Substitutions in a nanobody against an archaeal elongation factor

The target was elongation factor 1-beta from a Candidatus Bathyarchaeota archaeon.

Target sequence: MILKYFYVYLLSVRLGGLRLAKVVVSLKIFPADINISLEELREKVKSALPSYASIYKFEEEPIAFGLVALIAHVVLPENKAGGVDEVEKSIQNLKDVSDIQTIMVRRV

Starting nanobody, numbered sequentially rather than by an antibody scheme: QVQLQESGGGLVQAGGSLRLSCAASGSISSALFATWYRQAPGKQREWVATMFRNGALYYASSVEGRFTLSRDNAKNTVYLQMNSLKPEDTAVYYCNLFLRPSQYWGQGTQVTVSS

In silico complex, binder last:
């Protein structure tokens, strides 16, 4: 018990003494049609994010007719009020995005 | 829960026309796409046509130029206008809507094209 807590404490000291909690938002992104390049859509999603958010992973999920949904795993600070909503709106507002579905929101 | 009901099928001579309707029990304006499939006896189900929410239209090569997909959001209905019908168009036609997070299917309507 004490060794485990001491290890976590040492890591916090190495990182400047404060451990920032983060949130991961996992979003399923539906392209507007089948002619949207997923590579281009990934870049547009990255560029649309607020400065405090970043992509740690994309995944792909086939839907139908060659339409492939893009799954974005977005990391942002827990202490950013309204941050998840701003991320969602930023992606939803892309013209190549028909809709999004929030799969999960978790603290890490 | 959305229910879909296809109608407008029937028997028609080759070269004729039919208009299929897919009436939804609720709003279709938020559907990501609406699709028609068909299945002939002893064959796998075949994609026919898809309309995306932004209005983009895609057709199978076997029907392009002959079939026209449209919708009327006020009536919660999707249409498939089928012109220049051929005996190989004979099938049960199914309507499908993708209303996040689920897909919804109708029970199908029979189209029979006689030579």

All structures and outcomes described here were predicted by computation and judged at the binding interface; none was measured.

Trial 1. T35F, Y58D and F98W, one in each of the binder's three CDR loops, lowered predicted affinity. Two side chains grew bulkier and one became acidic, but neither design had a reliable binding pose, so contacts could not explain the decline. The starting design remained the incumbent.

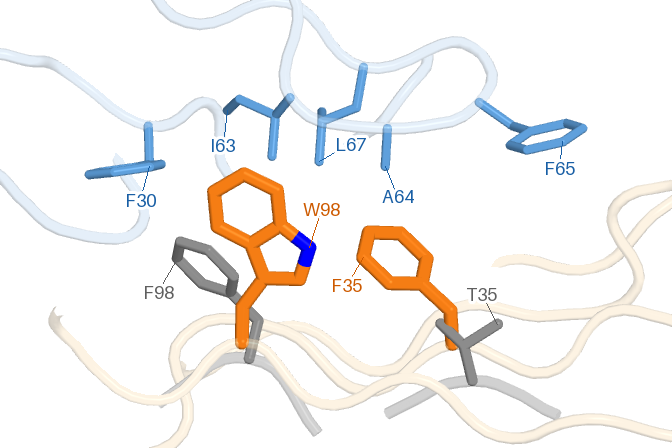
F98W and T35F near target Phe30, Ile63 and Phe65, with old side chains gray, new ones orange and target residues blue. These views use one predicted model apiece and draw its polar contacts as dashes; the text counts only contacts that most of the models share.

Trial 2. With R100K, P101G and S102T in CDR3, predicted affinity was essentially unchanged. The substitutions kept a positive charge and a hydroxyl while freeing the backbone from proline's constraint. No dependable pose emerged, and the incumbent stayed.

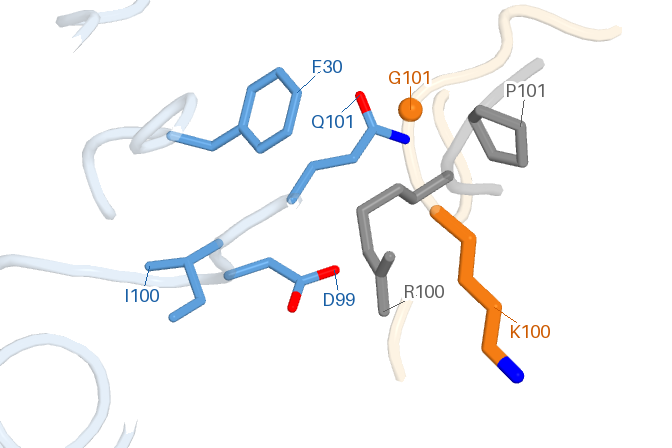
R100K and P101G with target Phe30, Asp99, Ile100 and Gln101.

Trial 3. L32S, R53K and F98Y also left predicted affinity about level. Binder positions 32 and 98 became more polar and position 53 stayed basic, but the nanobody's placement remained uncertain. None was retained.

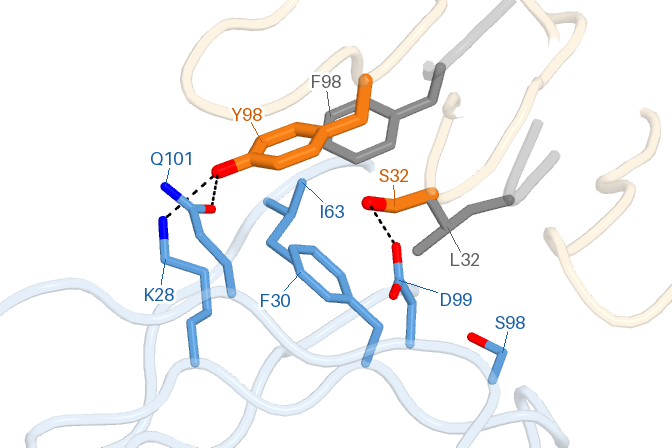
L32S and F98Y with target Phe30, Ile63, Ser98 and Asp99.

Trial 4. L32M in CDR1 and Y58N in CDR2 made no appreciable difference to predicted affinity. Exchanging one hydrophobic chain for another and an aromatic ring for a small amide produced no settled interface, and the incumbent stood.

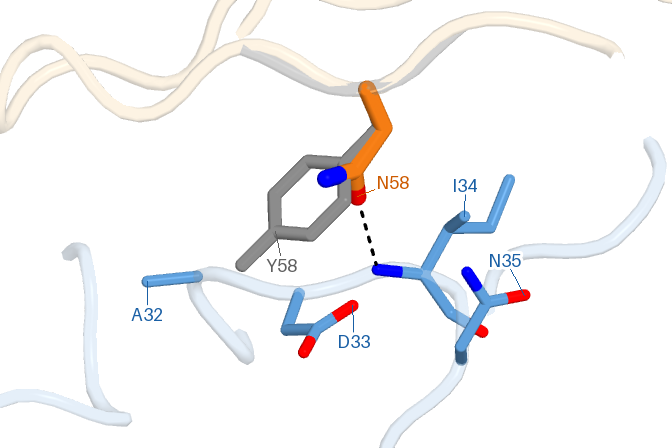
Y58N near target Asp33 and Ile34, with the old binder laid onto the new pose.

Trial 5. A34M in CDR1 and R100K in CDR3 raised predicted affinity, and both were carried forward. A credible pose appeared, in which binder Lys100 formed a salt bridge with target Asp99, hydrogen-bonded to the backbone of Ile100 and packed against Asp99 and Gln101. Binder Met34 made no consistent contact, though it may have shaped its loop. Since R100K had brought no gain with different partners in trial 2, the lysine could not be credited alone.

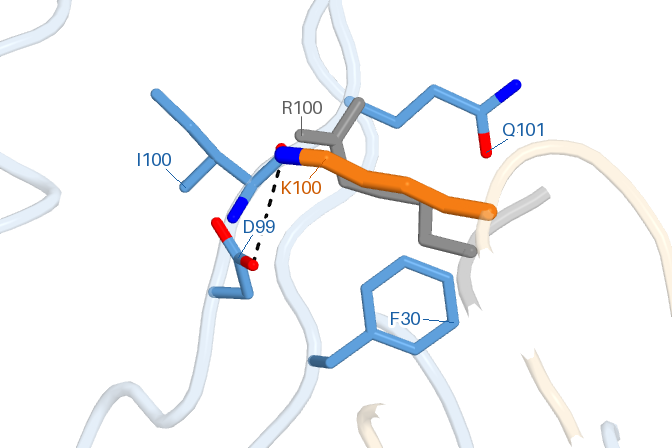
R100K with target Asp99, Ile100 and Gln101.

Trial 6. Predicted affinity fell with P101G and Q103F in CDR3. In the incumbent, binder Pro101 had only grazed target Gln101, and binder Gln103 had only grazed target Ile63. The variant lost its reliable pose, which such marginal contacts hardly explained, and it was set aside.

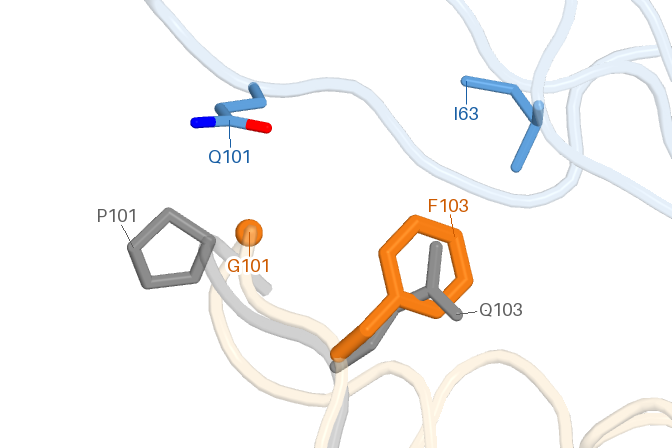
P101G and Q103F near target Ile63 and Gln101, with the variant laid onto the earlier design's pose.

Trial 7. A56S in CDR2, together with P101G and Q103F, gave higher predicted affinity and a new incumbent. Where binder Ala56 had made no lasting contact, Ser56 hydrogen-bonded to Asp33 in a target loop, as did binder Asn54. Binder Gly101 lightly touched target Phe30 and Gln101, and Phe103 brushed target Ile63 and Ala64. Binder Thr35 gained packing on target Phe65, while binder Leu32 and Phe52 lost some contacts. Only A56S separated this variant from the last, so the serine made the difference in this background, plausibly by offering a hydroxyl to the aspartate.

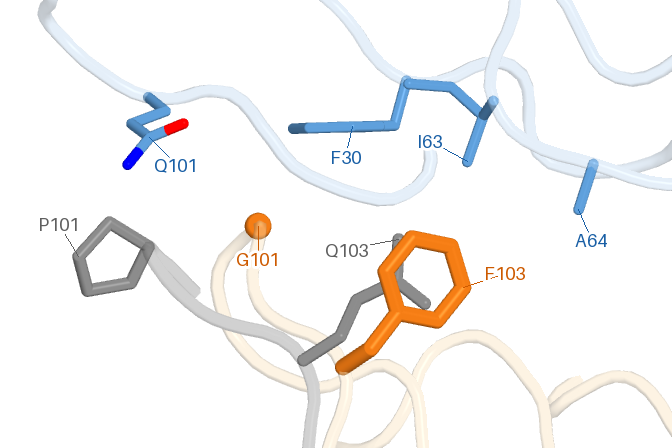
Q103F and P101G with target Phe30, Ile63, Ala64 and Gln101.

Trial 8. L32I, F52N and F98D sharply lowered predicted affinity and were discarded. Binder Leu32 had rested on target Phe30, Phe52 on target Asp33, Ile34 and Leu67, and Phe98 on target Phe30 and Ile63. No trustworthy pose survived. Replacing two aromatic rings with small polar groups probably deprived these mostly hydrophobic residues of suitable partners.

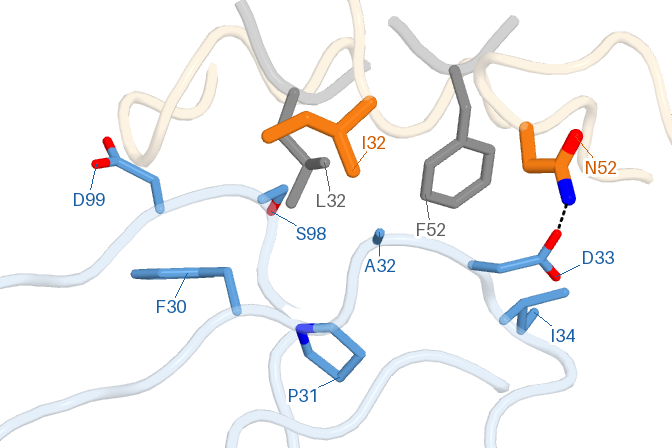
L32I and F52N with target Phe30, Ala32, Asp33 and Ile34.

Trial 9. Predicted affinity was much lower after T50S and Y58W in CDR2. Binder Thr50 had packed against target Phe65, which the smaller serine scarcely reached. Binder Trp58 lay against target Ile34 and Phe65 but lacked the tyrosine's hydrogen bond and packing with target Asp33, and neighboring contacts shifted. Thinner cover for Phe65 and the lost bond may both have mattered. The incumbent was kept.

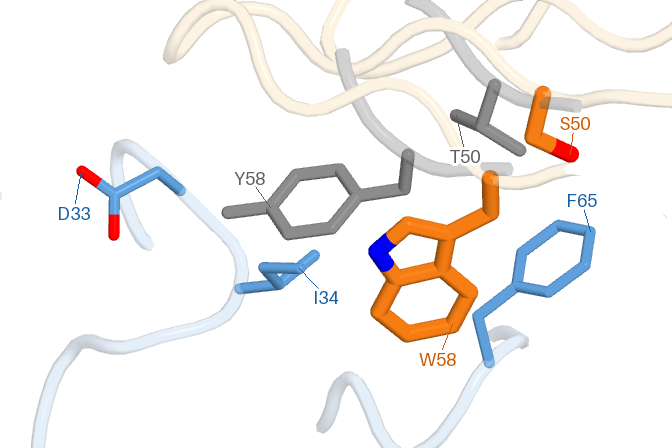
Y58W and T50S with target Asp33, Ile34 and Phe65.

Trial 10. T50I, R53K and Y58F, all in CDR2, caused a large fall in predicted affinity. Binder Ile50 still packed on target Phe65. However, binder Arg53 had formed a salt bridge with target Asp99 and a hydrogen bond to the Ser98 backbone, whereas Lys53 merely skimmed target Ala32 and Asp33. Binder Phe58, without a hydroxyl, lost steady contact altogether. These conservative-looking exchanges apparently removed polar links that this pose relied on, and they were dropped.

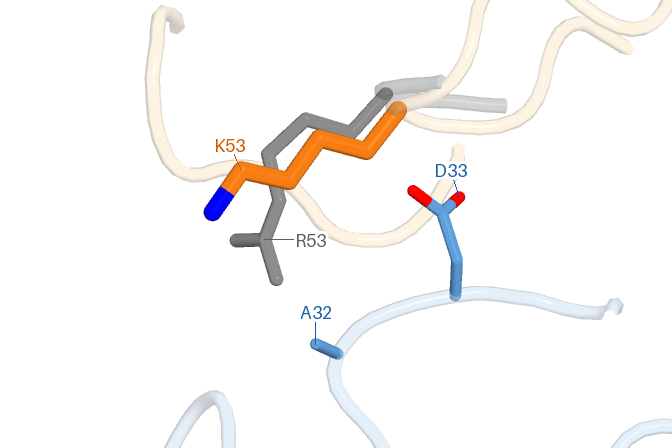
R53K near target Ala32 and Asp33, with the old binder laid onto the new pose.

Trial 11. L32F and F52V left predicted affinity far below the incumbent's and were rejected. The first enlarged the binder residue resting on target Phe30; the second shrank the one spanning target Asp33, Ile34 and Leu67. The pose became uncertain although both replacements were hydrophobic, suggesting that size and shape also mattered.

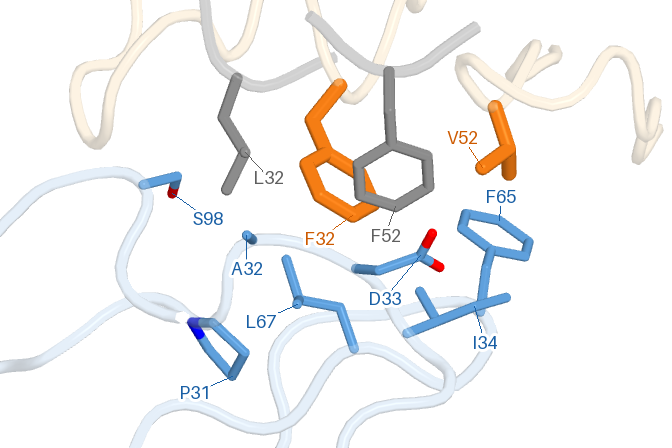
L32F and F52V with target Ala32, Asp33, Ile34 and Leu67.

Trial 12. With S30P in CDR1 and F52Y in CDR2, predicted affinity dropped steeply. Binder Pro30 grazed target Asp99 as the serine had, and Tyr52 kept the phenylalanine's partners. Elsewhere, binder Thr50 lost its packing on target Phe65 and Tyr58 its packing on target Asp33, while binder Asn54 gained packing on Asp33. The substituted residues' own contacts did not explain so large a loss, and neither was kept.

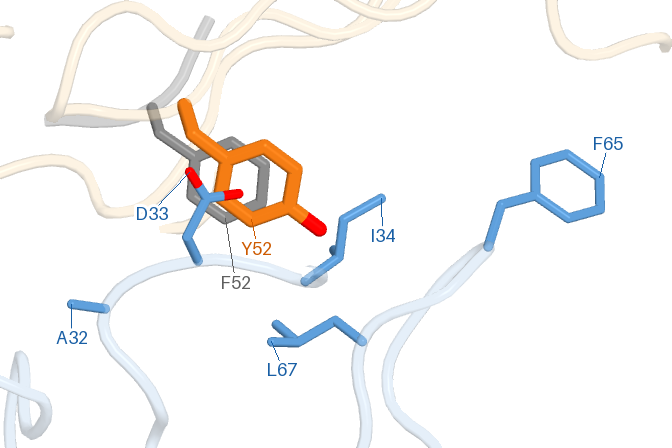
F52Y with target Asp33, Ile34, Phe65 and Leu67.

Trial 13. N54I, S56Y and F98Y produced much lower predicted affinity, and the incumbent held. Binder Asn54 and Ser56 had both hydrogen-bonded to target Asp33; isoleucine's side chain cannot do so, and tyrosine holds its hydroxyl much farther out. Binder Tyr98 added a polar group to a ring that had packed on target Phe30 and Ile63. With no reliable pose remaining, the causes could not be separated.

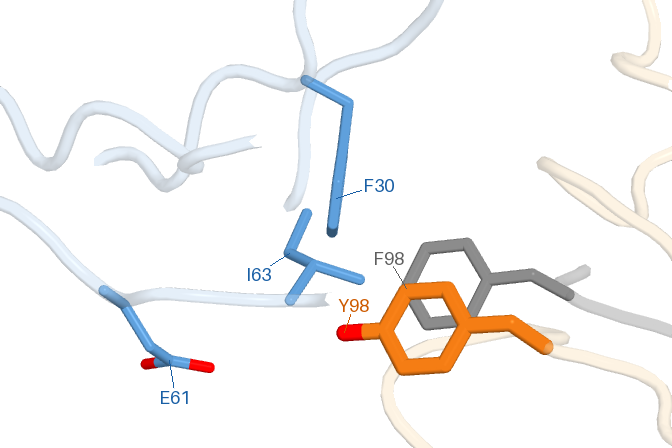
F98Y with target Phe30, Glu61 and Ile63.

Trial 14. Predicted affinity rose with S30R and F33L in CDR1 and T50L in CDR2, and this variant became the incumbent. Binder Arg30 replaced a glancing contact with a salt bridge to target Asp99 and a hydrogen bond to the Ser98 backbone. Binder Leu33 kept only target Phe65 of the phenylalanine's partners, giving up Ile63 and Leu67. Binder Leu50 offered Phe65 a larger hydrophobic surface than threonine had, and binder Phe52 shifted onto it too. Meanwhile binder Leu32 moved from target Phe30 to Leu67 and Ser98. The gain may have reflected a better overall fit around Phe65.

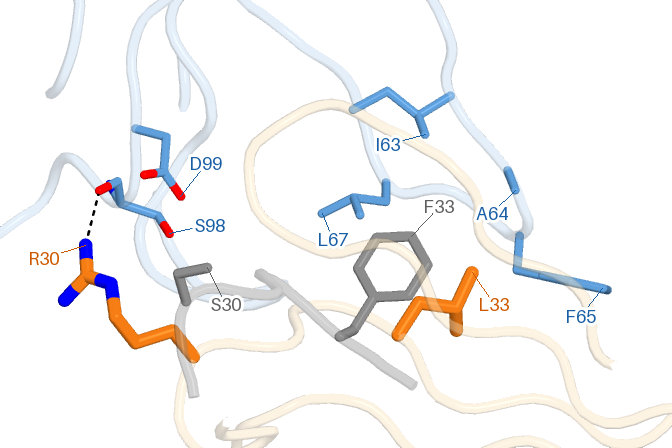
F33L and S30R with target Ile63, Phe65, Leu67, Ser98 and Asp99.

Trial 15. R30S and S102T left predicted affinity much the same, so the incumbent remained. Binder Ser30 lost both of the arginine's polar links, and binder Lys100 stopped packing on target Asp99. Binder Thr102 grazed target Gln101 as the serine had. Unless the threonine compensated, the salt bridge was worth little, pointing to the two leucines as the likelier source of the previous gain.

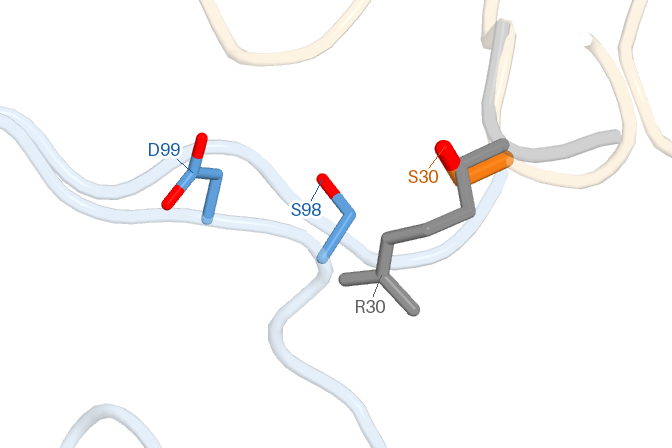
R30S with target Ser98 and Asp99.

Trial 16. R30H, L32F and F98K lowered predicted affinity greatly and were not retained. Binder Arg30 had paired with target Asp99, Leu32 had fitted against target Ala32, Leu67 and Ser98, and Phe98 had covered target Phe30 and Ile63. The variant had no dependable pose. Because the arginine had seemed dispensable, crowding at binder position 32 or a charge facing hydrophobic residues at position 98 was the more plausible cause.

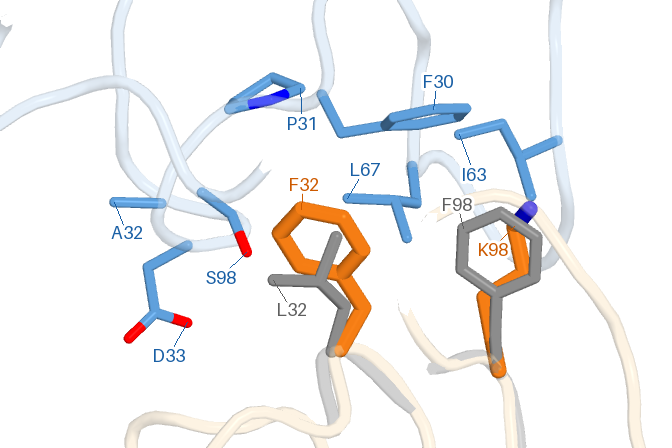
R30H's companions L32F and F98K near target Phe30, Ile63 and Leu67, with the variant laid onto the earlier design's pose.

Trial 17. L33F and F103Q, both returns to starting residues, gave lower predicted affinity. Binder Phe33 regained target Ile63 and Leu67, and neighboring residues recovered earlier contacts. However, binder Leu32 left target Ala32 and Ser98, and binder Arg30 lost its bond to the Ser98 backbone. Binder Gln103 also gave up the phenylalanine's packing on target Ile63. Either the rearrangement or that lost hydrophobic contact could have been responsible. The incumbent stayed.

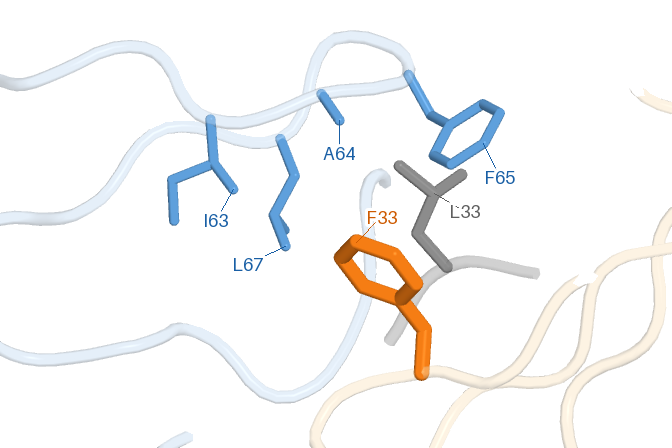
L33F with target Ile63, Ala64, Phe65 and Leu67.

Trial 18. F52Y, Y58M and S102T yielded higher predicted affinity, and all three were adopted. Binder Tyr52 preserved packing on target Ile34 and Phe65 and added a hydrogen bond to the Phe65 backbone. Binder Tyr58 had by now lost steady contact, and neither Met58 nor Thr102 made any. Binder Leu33 moved from target Phe65 to Ala64 and Leu67, and binder Gly101 lost a backbone bond to target Gln101. The tyrosine's new bond was a plausible but unisolated cause. F52Y had not formed it in trial 12, suggesting that it depended on the surrounding fit.

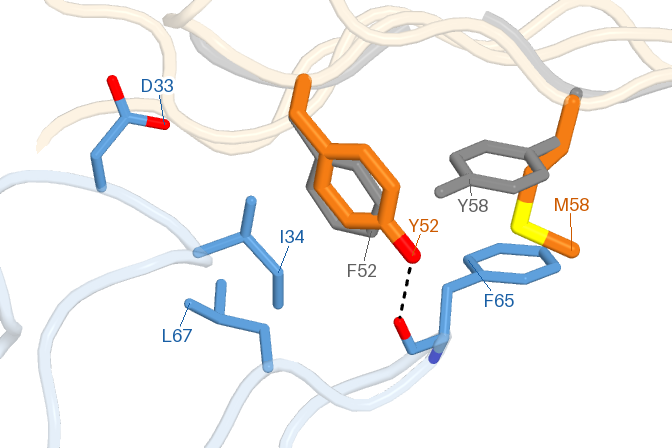
F52Y and Y58M with target Asp33, Ile34, Phe65 and Leu67.

This last incumbent was the best design overall, with a confidently modelled interface and far higher predicted affinity than the start.

Final sequence: QVQLQESGGGLVQAGGSLRLSCAASGSISRALLMTWYRQAPGKQREWVALMYRNGSLMYASSVEGRFTLSRDNAKNTVYLQMNSLKPEDTAVYYCNLFLKGTFYWGQGTQVTVSS

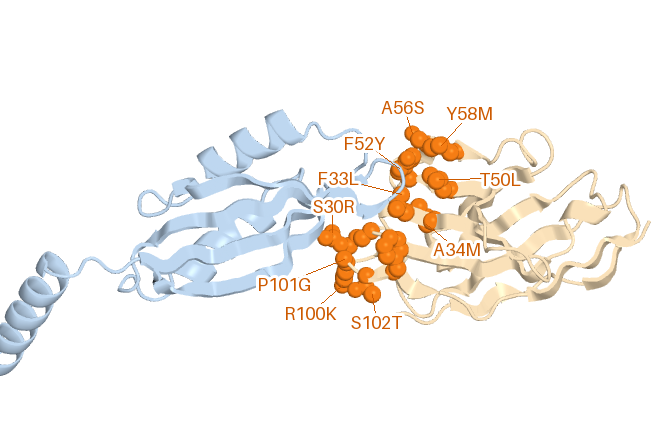
The final complex, with the target pale blue, the binder pale orange and side chains that differ from the start as orange spheres.

The predictions favored a binder that enclosed the target's loop residue Phe65, here with Thr35, Leu50, Tyr52 and the framework residues Tyr37 and Trp47. They also favored hydrophobic cover for the target's strand residues Phe30, Ile63, Ala64 and Leu67, supplied by leucines at binder positions 32 and 33 and phenylalanines at 98 and 103. Binder position 52 suited an aromatic ring, with a hydroxyl where the pose allowed a backbone hydrogen bond.

Polar groups completed the modelled interface. Binder Arg53 and Asn54 engaged target Ala32 and Asp33, while binder Arg30 and Lys100 met target Asp99, although the Arg30 salt bridge appeared optional. Binder Ser56 had helped in an earlier pose but was not among the final contacts.

The predictions disfavored combinations that put a small side chain at binder position 52, a charge at 98, an aromatic ring at 32 or bulky residues at 54 and 56. Because those substitutions came in groups, each warning remained an inference.